# Reading a minibinder interface, one variant at a time

The target was a gamma-butyrobetaine hydroxylase-like N-terminal domain-containing protein from Chloroflexota, possibly represented here by a single domain.

Target sequence: MRPTSITADRTKAILTITWDDGETSELPFKLLSDMCPCATCNEERNNPDPLKIIRPRSYELEAINPVGNYAISIMWRGGCRFGIYSWEYLREMADLLRGNASGDG

Starting minibinder, 66 residues: SNILTFKFDEKKIEEFEKKYPKEEKKFLKKIEEFKKGGLPPAEFEAAMKEYQKLMKEFMGFEEQDN

The predicted pose of the binder on its target:
């Protein structure tokens, strides 16, 4: 499954993806940054220590670029610069946001 | 600019892959090196920006005001 278009809107702070199956996904920048897939962000997110130090996250989009035919990279101003978001990962995020977590299936 | 749009035409993507196979392979190797900790973050970022500049120019994405 692949996107046909990706639009990042800094004013709305939303990434909109139109997929080749005709679906459209809207992903808030906050969610994208909070769920950055890079190794460092993933390790922090999955750290079970209740006393862990949580660094502030950036939700300001500095750059977004295609990576091959399988991903985009997103760099957050003053935040993580190493997130590579595969199409599969983006679709999973969009599906979880839209309905599976709420049971709205 | 407040709006960035990328259009992903399947045929144009295939054309990119045919025209720049060495550049794609080189960048994939950089990703592997970075994951293994054998590539400094600054060098990975530079390689990523160089590859992505080529992809942007070939694919013709645009910025728009809304």
């Amino acid at each position: 499954m692949r996107p046909t278009s990706i639009t990042a809107d800094r004013t709305k702070a939303i990434l909109t993806i139109t997929w080749d199956d005709g679906e459209t996904s809207e992903l808030p920048f906050k969610l994208l940054s909070d769920m950055c897939p890079c190794a460092t962000c993933n390790e922090e997110r999955n750290n079970p220590d209740p006393l862990k130090i949580i660094r502030p996250r950036s939700y300001e989009l500095e750059a977004i670029n295609p990576v091959g035919n399988y991903a985009i990279s997103i760099m957050w101003r003053g935040g993580c610069r190493f997130g590579i978001y595969s199409w599969e990962y983006l679709r999973e995020m969009a599906d979880l946001l839209r309905g599976n977590a709420s049971g709205d299936g | 600019s407040n709006i960035l749009t990328f259009k992903f035409d399947e045929k144009k993507i295939e054309e990119f892959e045919k025209k720049y196979p060495k550049e794609e392979k080189k960048f994939l190797k950089k990703i592997e090196e970075f994951k293994k900790g054998g590539l400094p973050p600054a060098e990975f970022e530079a390689a990523m920006k160089e590859y992505q500049k080529l992809m942007k120019e070939f694919m013709g994405f645009e910025e728009q005001d809304n």

All structures and binding changes described here were computed predictions, not laboratory measurements.

The starting binder had a short strand followed by three helices. Its N-terminal stretch ran along a target strand, with binder Asn2, Leu4, Phe6 and Phe8 making backbone hydrogen bonds to target Arg10, Ala8, Ile6 and Thr4, respectively. The helices covered a neighboring surface, where binder Phe27 and Tyr51 met target Val67, and binder Phe34, Pro41 and Phe44 gathered around target Phe82. Binder Glu45 formed a salt bridge with target Arg81, while binder Gln52 hydrogen-bonded to target Asn65 and Ser73.

Each variant was made from, and compared with, the best binder so far, called the parent sequence.

## 1. F8L/E62Y

With F8L/E62Y, predicted affinity increased greatly. Binder Phe8 had spread across target Pro3 through Ile6, Pro66 and Trp87; the smaller leucine kept the Pro3 and Trp87 contacts and the backbone bond to Thr4. Neither residue at binder position 62 engaged the target steadily, but neighboring Phe61 now reached target Ile6 and Ile64, and binder Glu10 gained a salt bridge to target Arg2. Leucine may have made room for Phe61, although neither substitution was tested alone. This variant became the parent sequence.

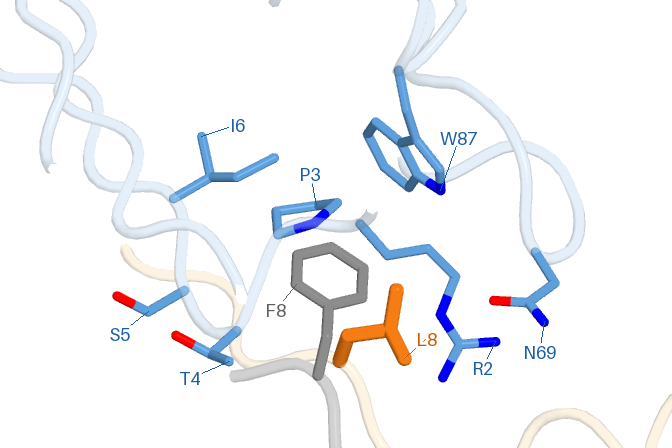
F8L near target Pro3, Thr4, Ile6 and Trp87, with the old side chain gray, the new one orange and target residues blue. Each close-up shows one of several predicted models, with close polar atoms joined by dashes; some don't hold up in repeat predictions, and the text doesn't count them.

## 2. F6V/K49Q

F6V/K49Q decreased predicted affinity sharply. Binder Val6 retained phenylalanine's contacts, and Gln49 removed a positive charge near target Arg81, both seemingly harmless changes. However, hydrogen bonds from binder Thr5 and Leu8 to target Thr7 and Thr4 disappeared, suggesting a less well seated strand.

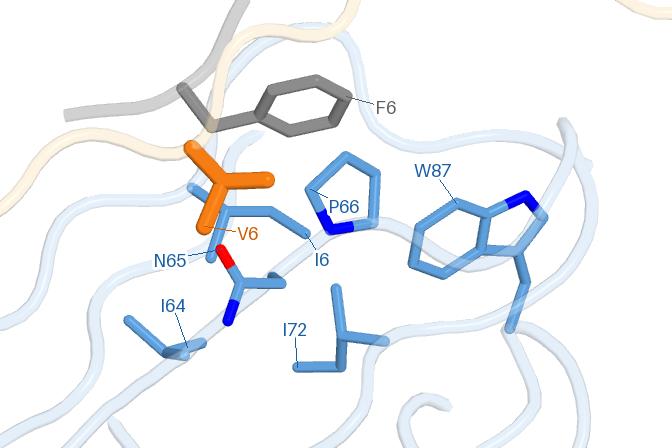
F6V beside target Ile6, Ile64 and Pro66.

## 3. E45V/F61Y

The pair E45V/F61Y brought a large decrease in predicted affinity. Valine could not maintain binder Glu45's salt bridge to target Arg81. Binder Phe61 had nestled among target Ile6, Ile64, Asn65, Pro66 and Ile72, whereas tyrosine only grazed Ile64. Its hydroxyl may have suited this largely nonpolar patch poorly, though either loss could have mattered.

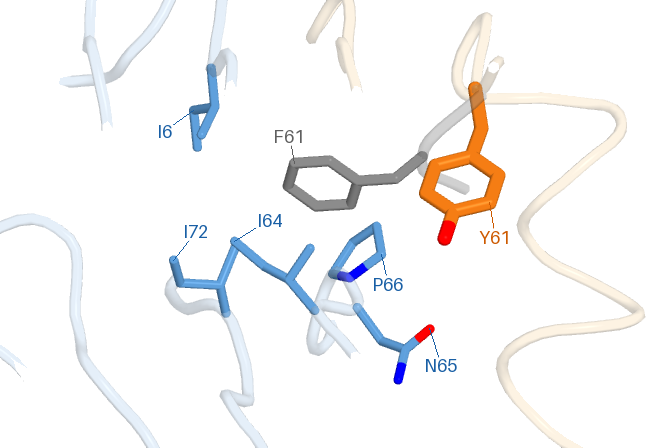
F61Y with target Ile6, Ile64, Pro66 and Ile72.

## 4. N2L/E17Q/K35H

For N2L/E17Q/K35H, predicted affinity decreased steeply. Binder Leu2 kept the backbone bond to target Arg10 but lacked asparagine's hydrogen bond to target Thr11. Binder positions 17 and 35 remained marginal. Farther away, binder Phe61 lost contact with target Ile6, Ile64 and Asn65, so the cost may not have been purely local.

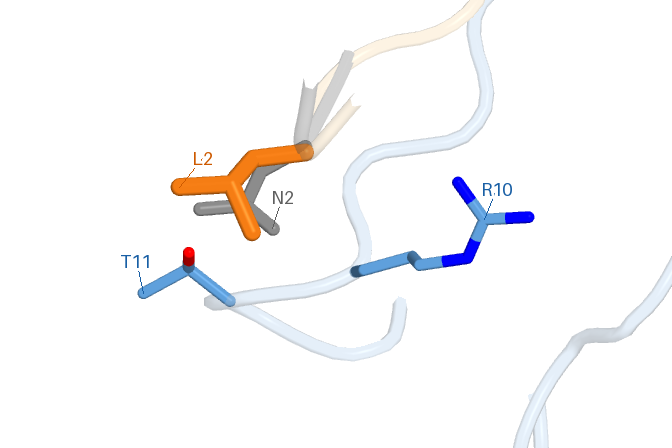
N2L next to target Arg10 and Thr11.

## 5. K49H/Q52M

K49H/Q52M greatly decreased predicted affinity. In the parent sequence, binder Lys49 lay near target Arg81, and the amide of binder Gln52 hydrogen-bonded to target Asn65 and Ser73. Methionine cannot reproduce that bonding, which offered a possible explanation, but the variant could not be placed reliably on the target.

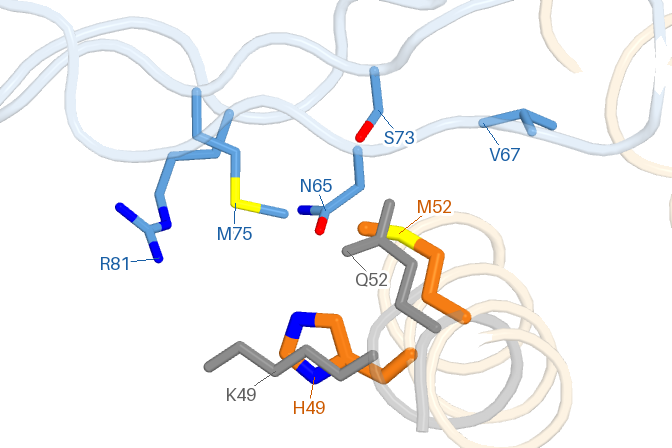
Q52M and K49H with target Asn65, Ser73 and Arg81.

## 6. L4V/I13T/K35R

After L4V/I13T/K35R, predicted affinity decreased. Little was lost locally: binder Val4 kept its backbone bond and added contact with target Ile64, binder Thr13 still met target Asn69, and binder Arg35 stayed peripheral. The cost may have arisen elsewhere, as binder Glu10 lost its salt bridge and binder Phe61 left target Ile6 and Ile64.

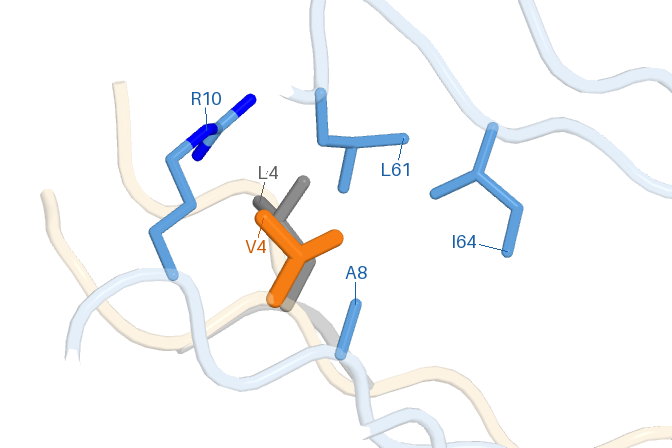
L4V among target Ala8, Leu61 and Ile64.

## 7. L4Y/K35V

Combining L4Y/K35V decreased predicted affinity substantially. Binder Tyr4 preserved the backbone bond to target Ala8 without gaining packing from its ring, and binder Val35 gave up lysine's faint contact with target Ala39. Binder Glu45 and Met48 also lost packing against target Arg81 and Met75, perhaps reflecting a shift of the third helix.

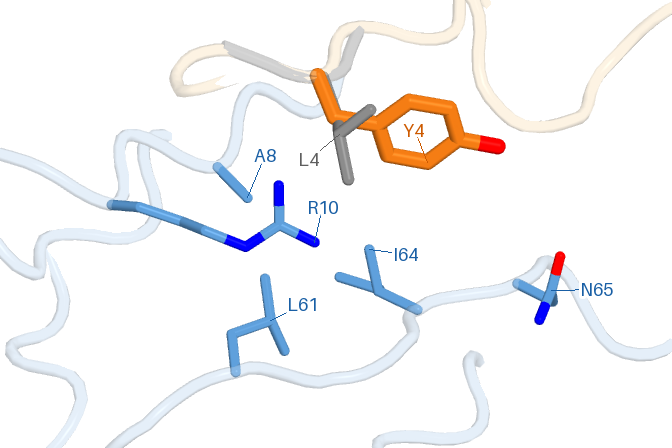
L4Y near target Ala8, Arg10, Leu61 and Ile64.

## 8. E10L/I31M/E45D

E10L/I31M/E45D produced a large decrease in predicted affinity. The modelled complex was too uncertain to interpret. Previously, binder Glu10 and Glu45 had paired with target Arg2 and Arg81, while binder Ile31 made only glancing contact. Leucine removed one charge and aspartate shortened the other's reach, so both salt bridges may have suffered.

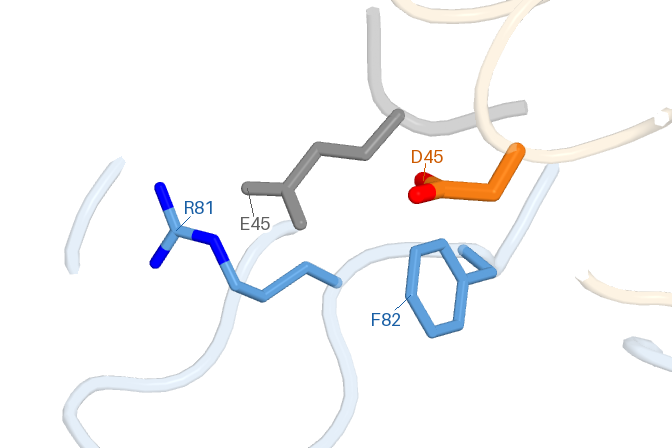
E45D beside target Arg81 and Phe82.

## 9. F44I/E45I/M48I

With F44I/E45I/M48I, predicted affinity decreased sharply, and no dependable binding arrangement emerged. Binder Phe44 had rested against target Phe82 and Ile84, binder Glu45 against target Arg81, and binder Met48 against target Met75. The beta-branched isoleucines plausibly reshaped this helix face, besides removing its charge pairing.

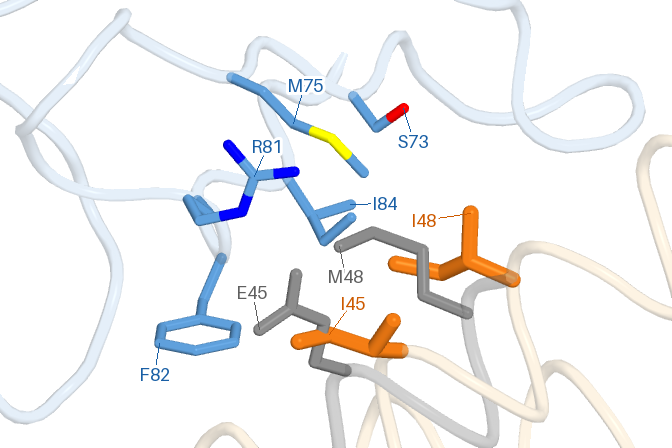
M48I and E45I facing target Met75, Arg81, Phe82 and Ile84.

## 10. F6Q/Q52T

The F6Q/Q52T variant showed greatly decreased predicted affinity. Binder Gln6 kept the strand pairing but traded nonpolar contact with target Ile6 and Pro66 for a hydrogen bond to the backbone of target Ile64. Binder Thr52 still touched target Asn65 but lacked glutamine's hydrogen bonds, and binder Phe61 lost contacts too. The new bond apparently did not compensate.

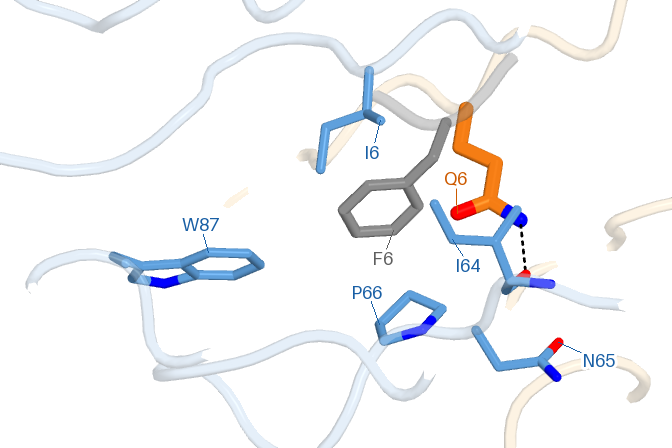
F6Q with target Ile6, Ile64 and Pro66.

## 11. F6M/E10I/Q52L

For F6M/E10I/Q52L, the decrease in predicted affinity was large. The substitutions removed the binder's ring against target Ile6 and Pro66, its carboxylate beside target Arg2, and its amide bonded to target Asn65 and Ser73. With no trustworthy placement of the variant, the new contacts were unknown.

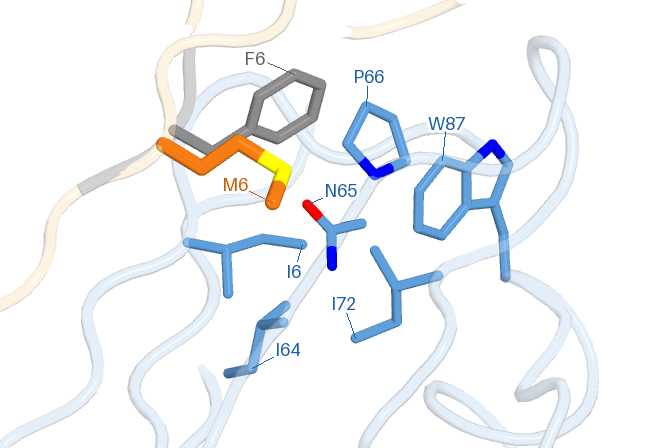
F6M near target Ile6, Pro66 and Trp87.

## 12. L4F/I31T/Q52F

L4F/I31T/Q52F decreased predicted affinity. Binder Phe4 held the same backbone bond, and Thr31 remained marginal. Binder Phe52 spread over target Asn65, Val67, Ser73 and Met75 but forfeited glutamine's hydrogen bonds, while binder Phe61 withdrew from target Ile6, Ile64 and Asn65. Broader contact at one site thus came alongside losses at another.

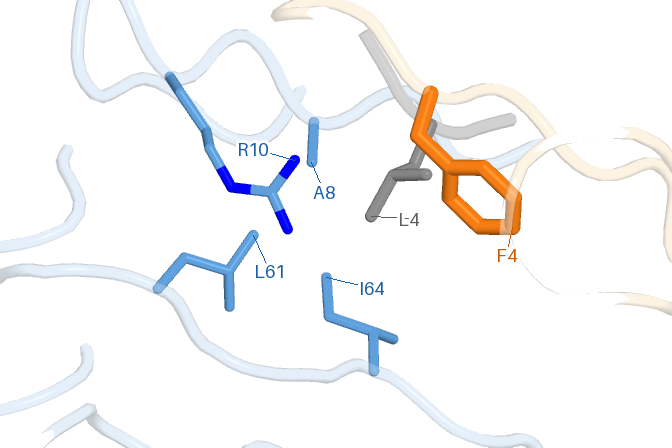
L4F beside target Ala8, Leu61 and Ile64.

## 13. I3T/D65A

Following I3T/D65A, predicted affinity decreased steeply. Binder position 3 only brushed target Thr7, Ala8 and Asp9 before and after, and binder position 65 had no stable partner either way. Binder Met48 moved from target Met75 to Ser73, and binder Met55 left target Gly68, but the contacts did not clearly explain so large an effect.

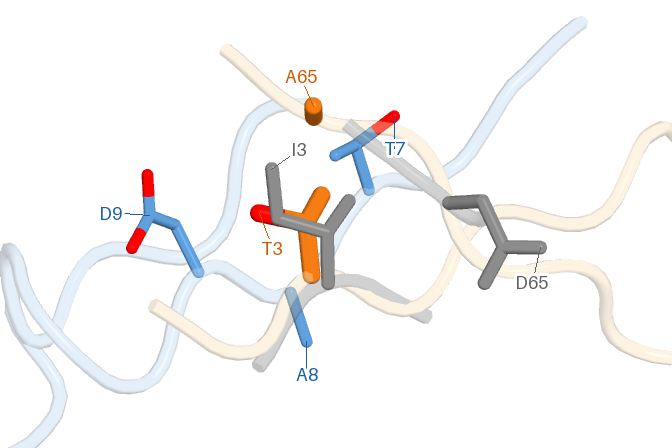
I3T and D65A, shown with target Thr7, Ala8 and Asp9.

## 14. F6L/K35N

F6L/K35N increased predicted affinity. Binder Leu6 preserved both the backbone bond to target Ile6 and the packing against target Ile6 and Pro66, while binder Asn35 lay lightly against target Cys38 and Ala39. Binder Met59 gained contact with target Pro66, though binder Glu45 lost packing against target Arg81. Leucine may have fitted this crowded nonpolar region more comfortably, but its effect was not isolated. Both substitutions entered the parent sequence.

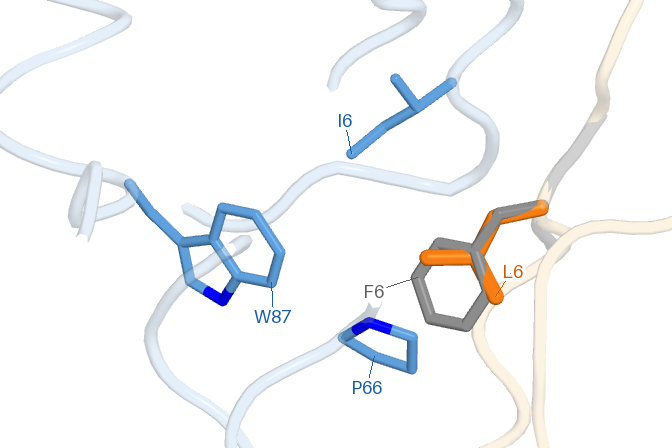
F6L with target Ile6, Pro66 and Trp87.

## 15. L28R/L54K/D65E

With L28R/L54K/D65E, predicted affinity increased. Binder Arg28 lay against target Tyr70 as leucine had; arginine's long chain and flat charged tip can both suit an aromatic ring. Binder positions 54 and 65 still lacked steady target contact. Binder Glu45 regained packing against target Arg81, and binder Met48 reached target Phe82, hinting at better seated helices. All three substitutions were carried forward.

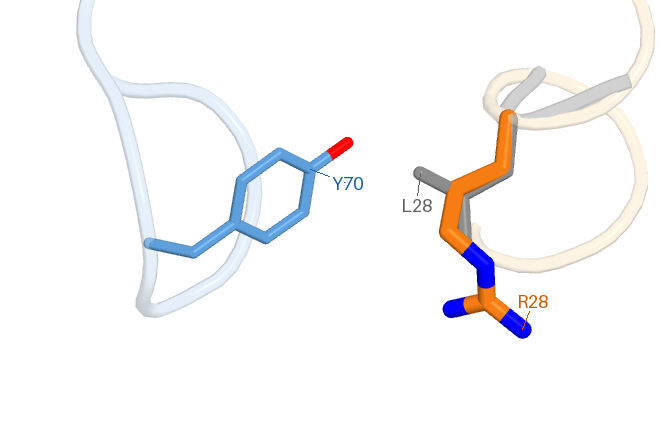
L28R against target Tyr70.

## 16. E10P/I13M

E10P/I13M led to a large decrease in predicted affinity. Binder Met13 contacted target Asn69 as isoleucine had, but binder Pro10 lost glutamate's packing and salt bridge with target Arg2. That loss was a plausible contributor, as was the separation of binder Met59 from target Pro66.

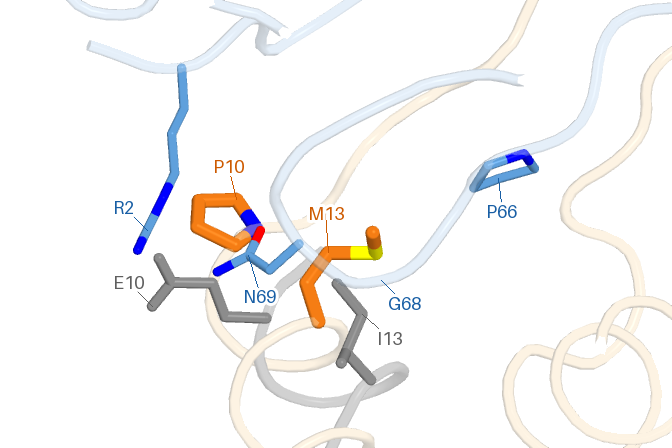
I13M and E10P near target Arg2 and Asn69.

## 17. E17V/I31W/M48L

For E17V/I31W/M48L, predicted affinity decreased. Binder Val17 newly reached target Gly68 and Asn69, binder Trp31 added target Tyr70, and binder Leu48 exchanged target Phe82 for Ser73, Met75 and Ile84. These gains may have been outweighed in the binder's C-terminal loop, where Met59 lost target Pro66 and Phe61 lost target Ile6 and Ile64.

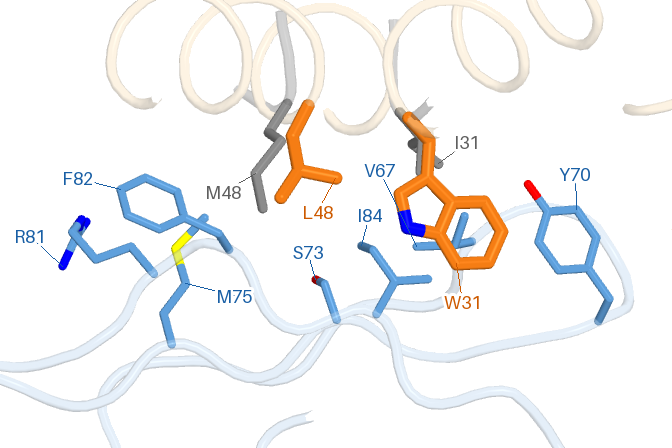
M48L and I31W among target Tyr70, Met75, Phe82 and Ile84.

## 18. I13M/I31W

Together, I13M/I31W decreased predicted affinity greatly. Binder Met13 stayed on target Asn69, and binder Trp31 again spanned target Tyr70 and Ile84. Meanwhile, binder Met48, Met59 and Phe61 lost target Phe82, Pro66 and Ile6, respectively. Tryptophan's bulk may have displaced the binder in both variants containing it, though neither tested it alone.

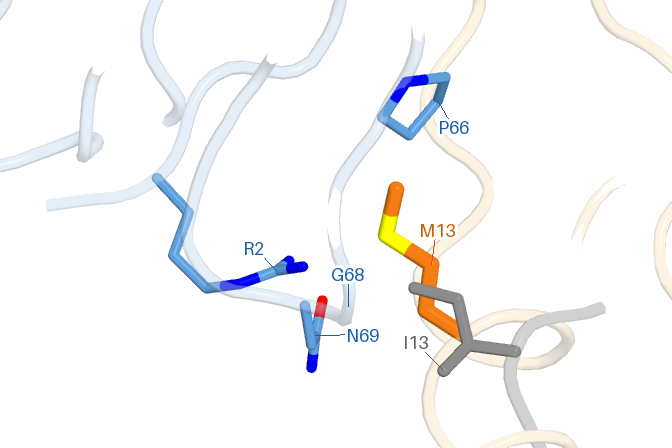
I13M beside target Gly68 and Asn69.

## 19. I31M/Q52L/F61P

I31M/Q52L/F61P sharply decreased predicted affinity. Binder Met31 added contact with target Tyr70, and binder Leu52 still met target Asn65. Binder Pro61, however, abandoned the whole patch that phenylalanine had covered, and binder Leu8 lost its backbone bond to target Thr4. The vacated patch seemed a likely contributor.

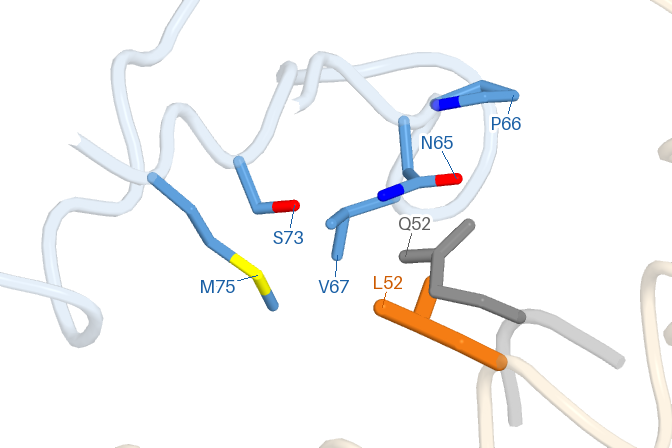
Q52L near target Asn65, Ser73 and Met75.

## The resulting design

Variant 15 was the best overall, with predicted affinity greatly increased over the starting design. It carried F6L/F8L/L28R/K35N/L54K/E62Y/D65E.

Final sequence: SNILTLKLDEKKIEEFEKKYPKEEKKFRKKIEEFNKGGLPPAEFEAAMKEYQKKMKEFMGFYEQEN

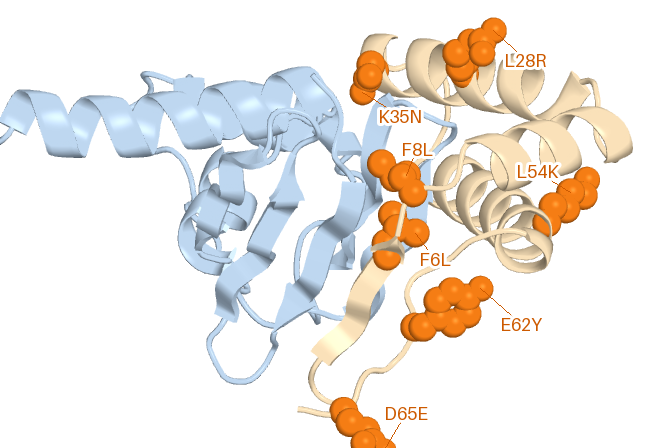
The final complex, with the target pale blue, the binder pale orange and side chains that differ from the start as orange spheres.

## What this target wants from a binder

The predictions favored an intact strand pairing through the backbones of binder positions 2, 4, 6 and 8, supported by polar Asn2 and Thr5. Leucines at binder positions 6 and 8 suited the nonpolar surface around target Pro3, Ile6, Pro66 and Trp87. Beside them, binder Phe61 covered target Ile6, Ile64 and Ile72, and its replacement or displacement repeatedly accompanied decreased predicted affinity.

Along the helices, the favored design had glutamates at binder positions 10 and 45, opposite target Arg2 and Arg81, and glutamine at 52, beside target Asn65. Nonpolar binder Phe34, Pro41, Phe44 and Met48 surrounded target Phe82, aromatic binder Phe27 and Tyr51 covered target Val67, and binder Arg28 met target Tyr70.

The predictions disfavored variants that replaced binder Glu10, Glu45, Gln52 or Phe61, put aromatic rings at binder positions 4 or 31, or used valine, glutamine or methionine at binder position 6. Because substitutions always came in groups, these preferences remained inferences. Overall, the predictions favored keeping the strand, the salt bridges and the Phe61 loop engaged together over adding local contacts at their expense.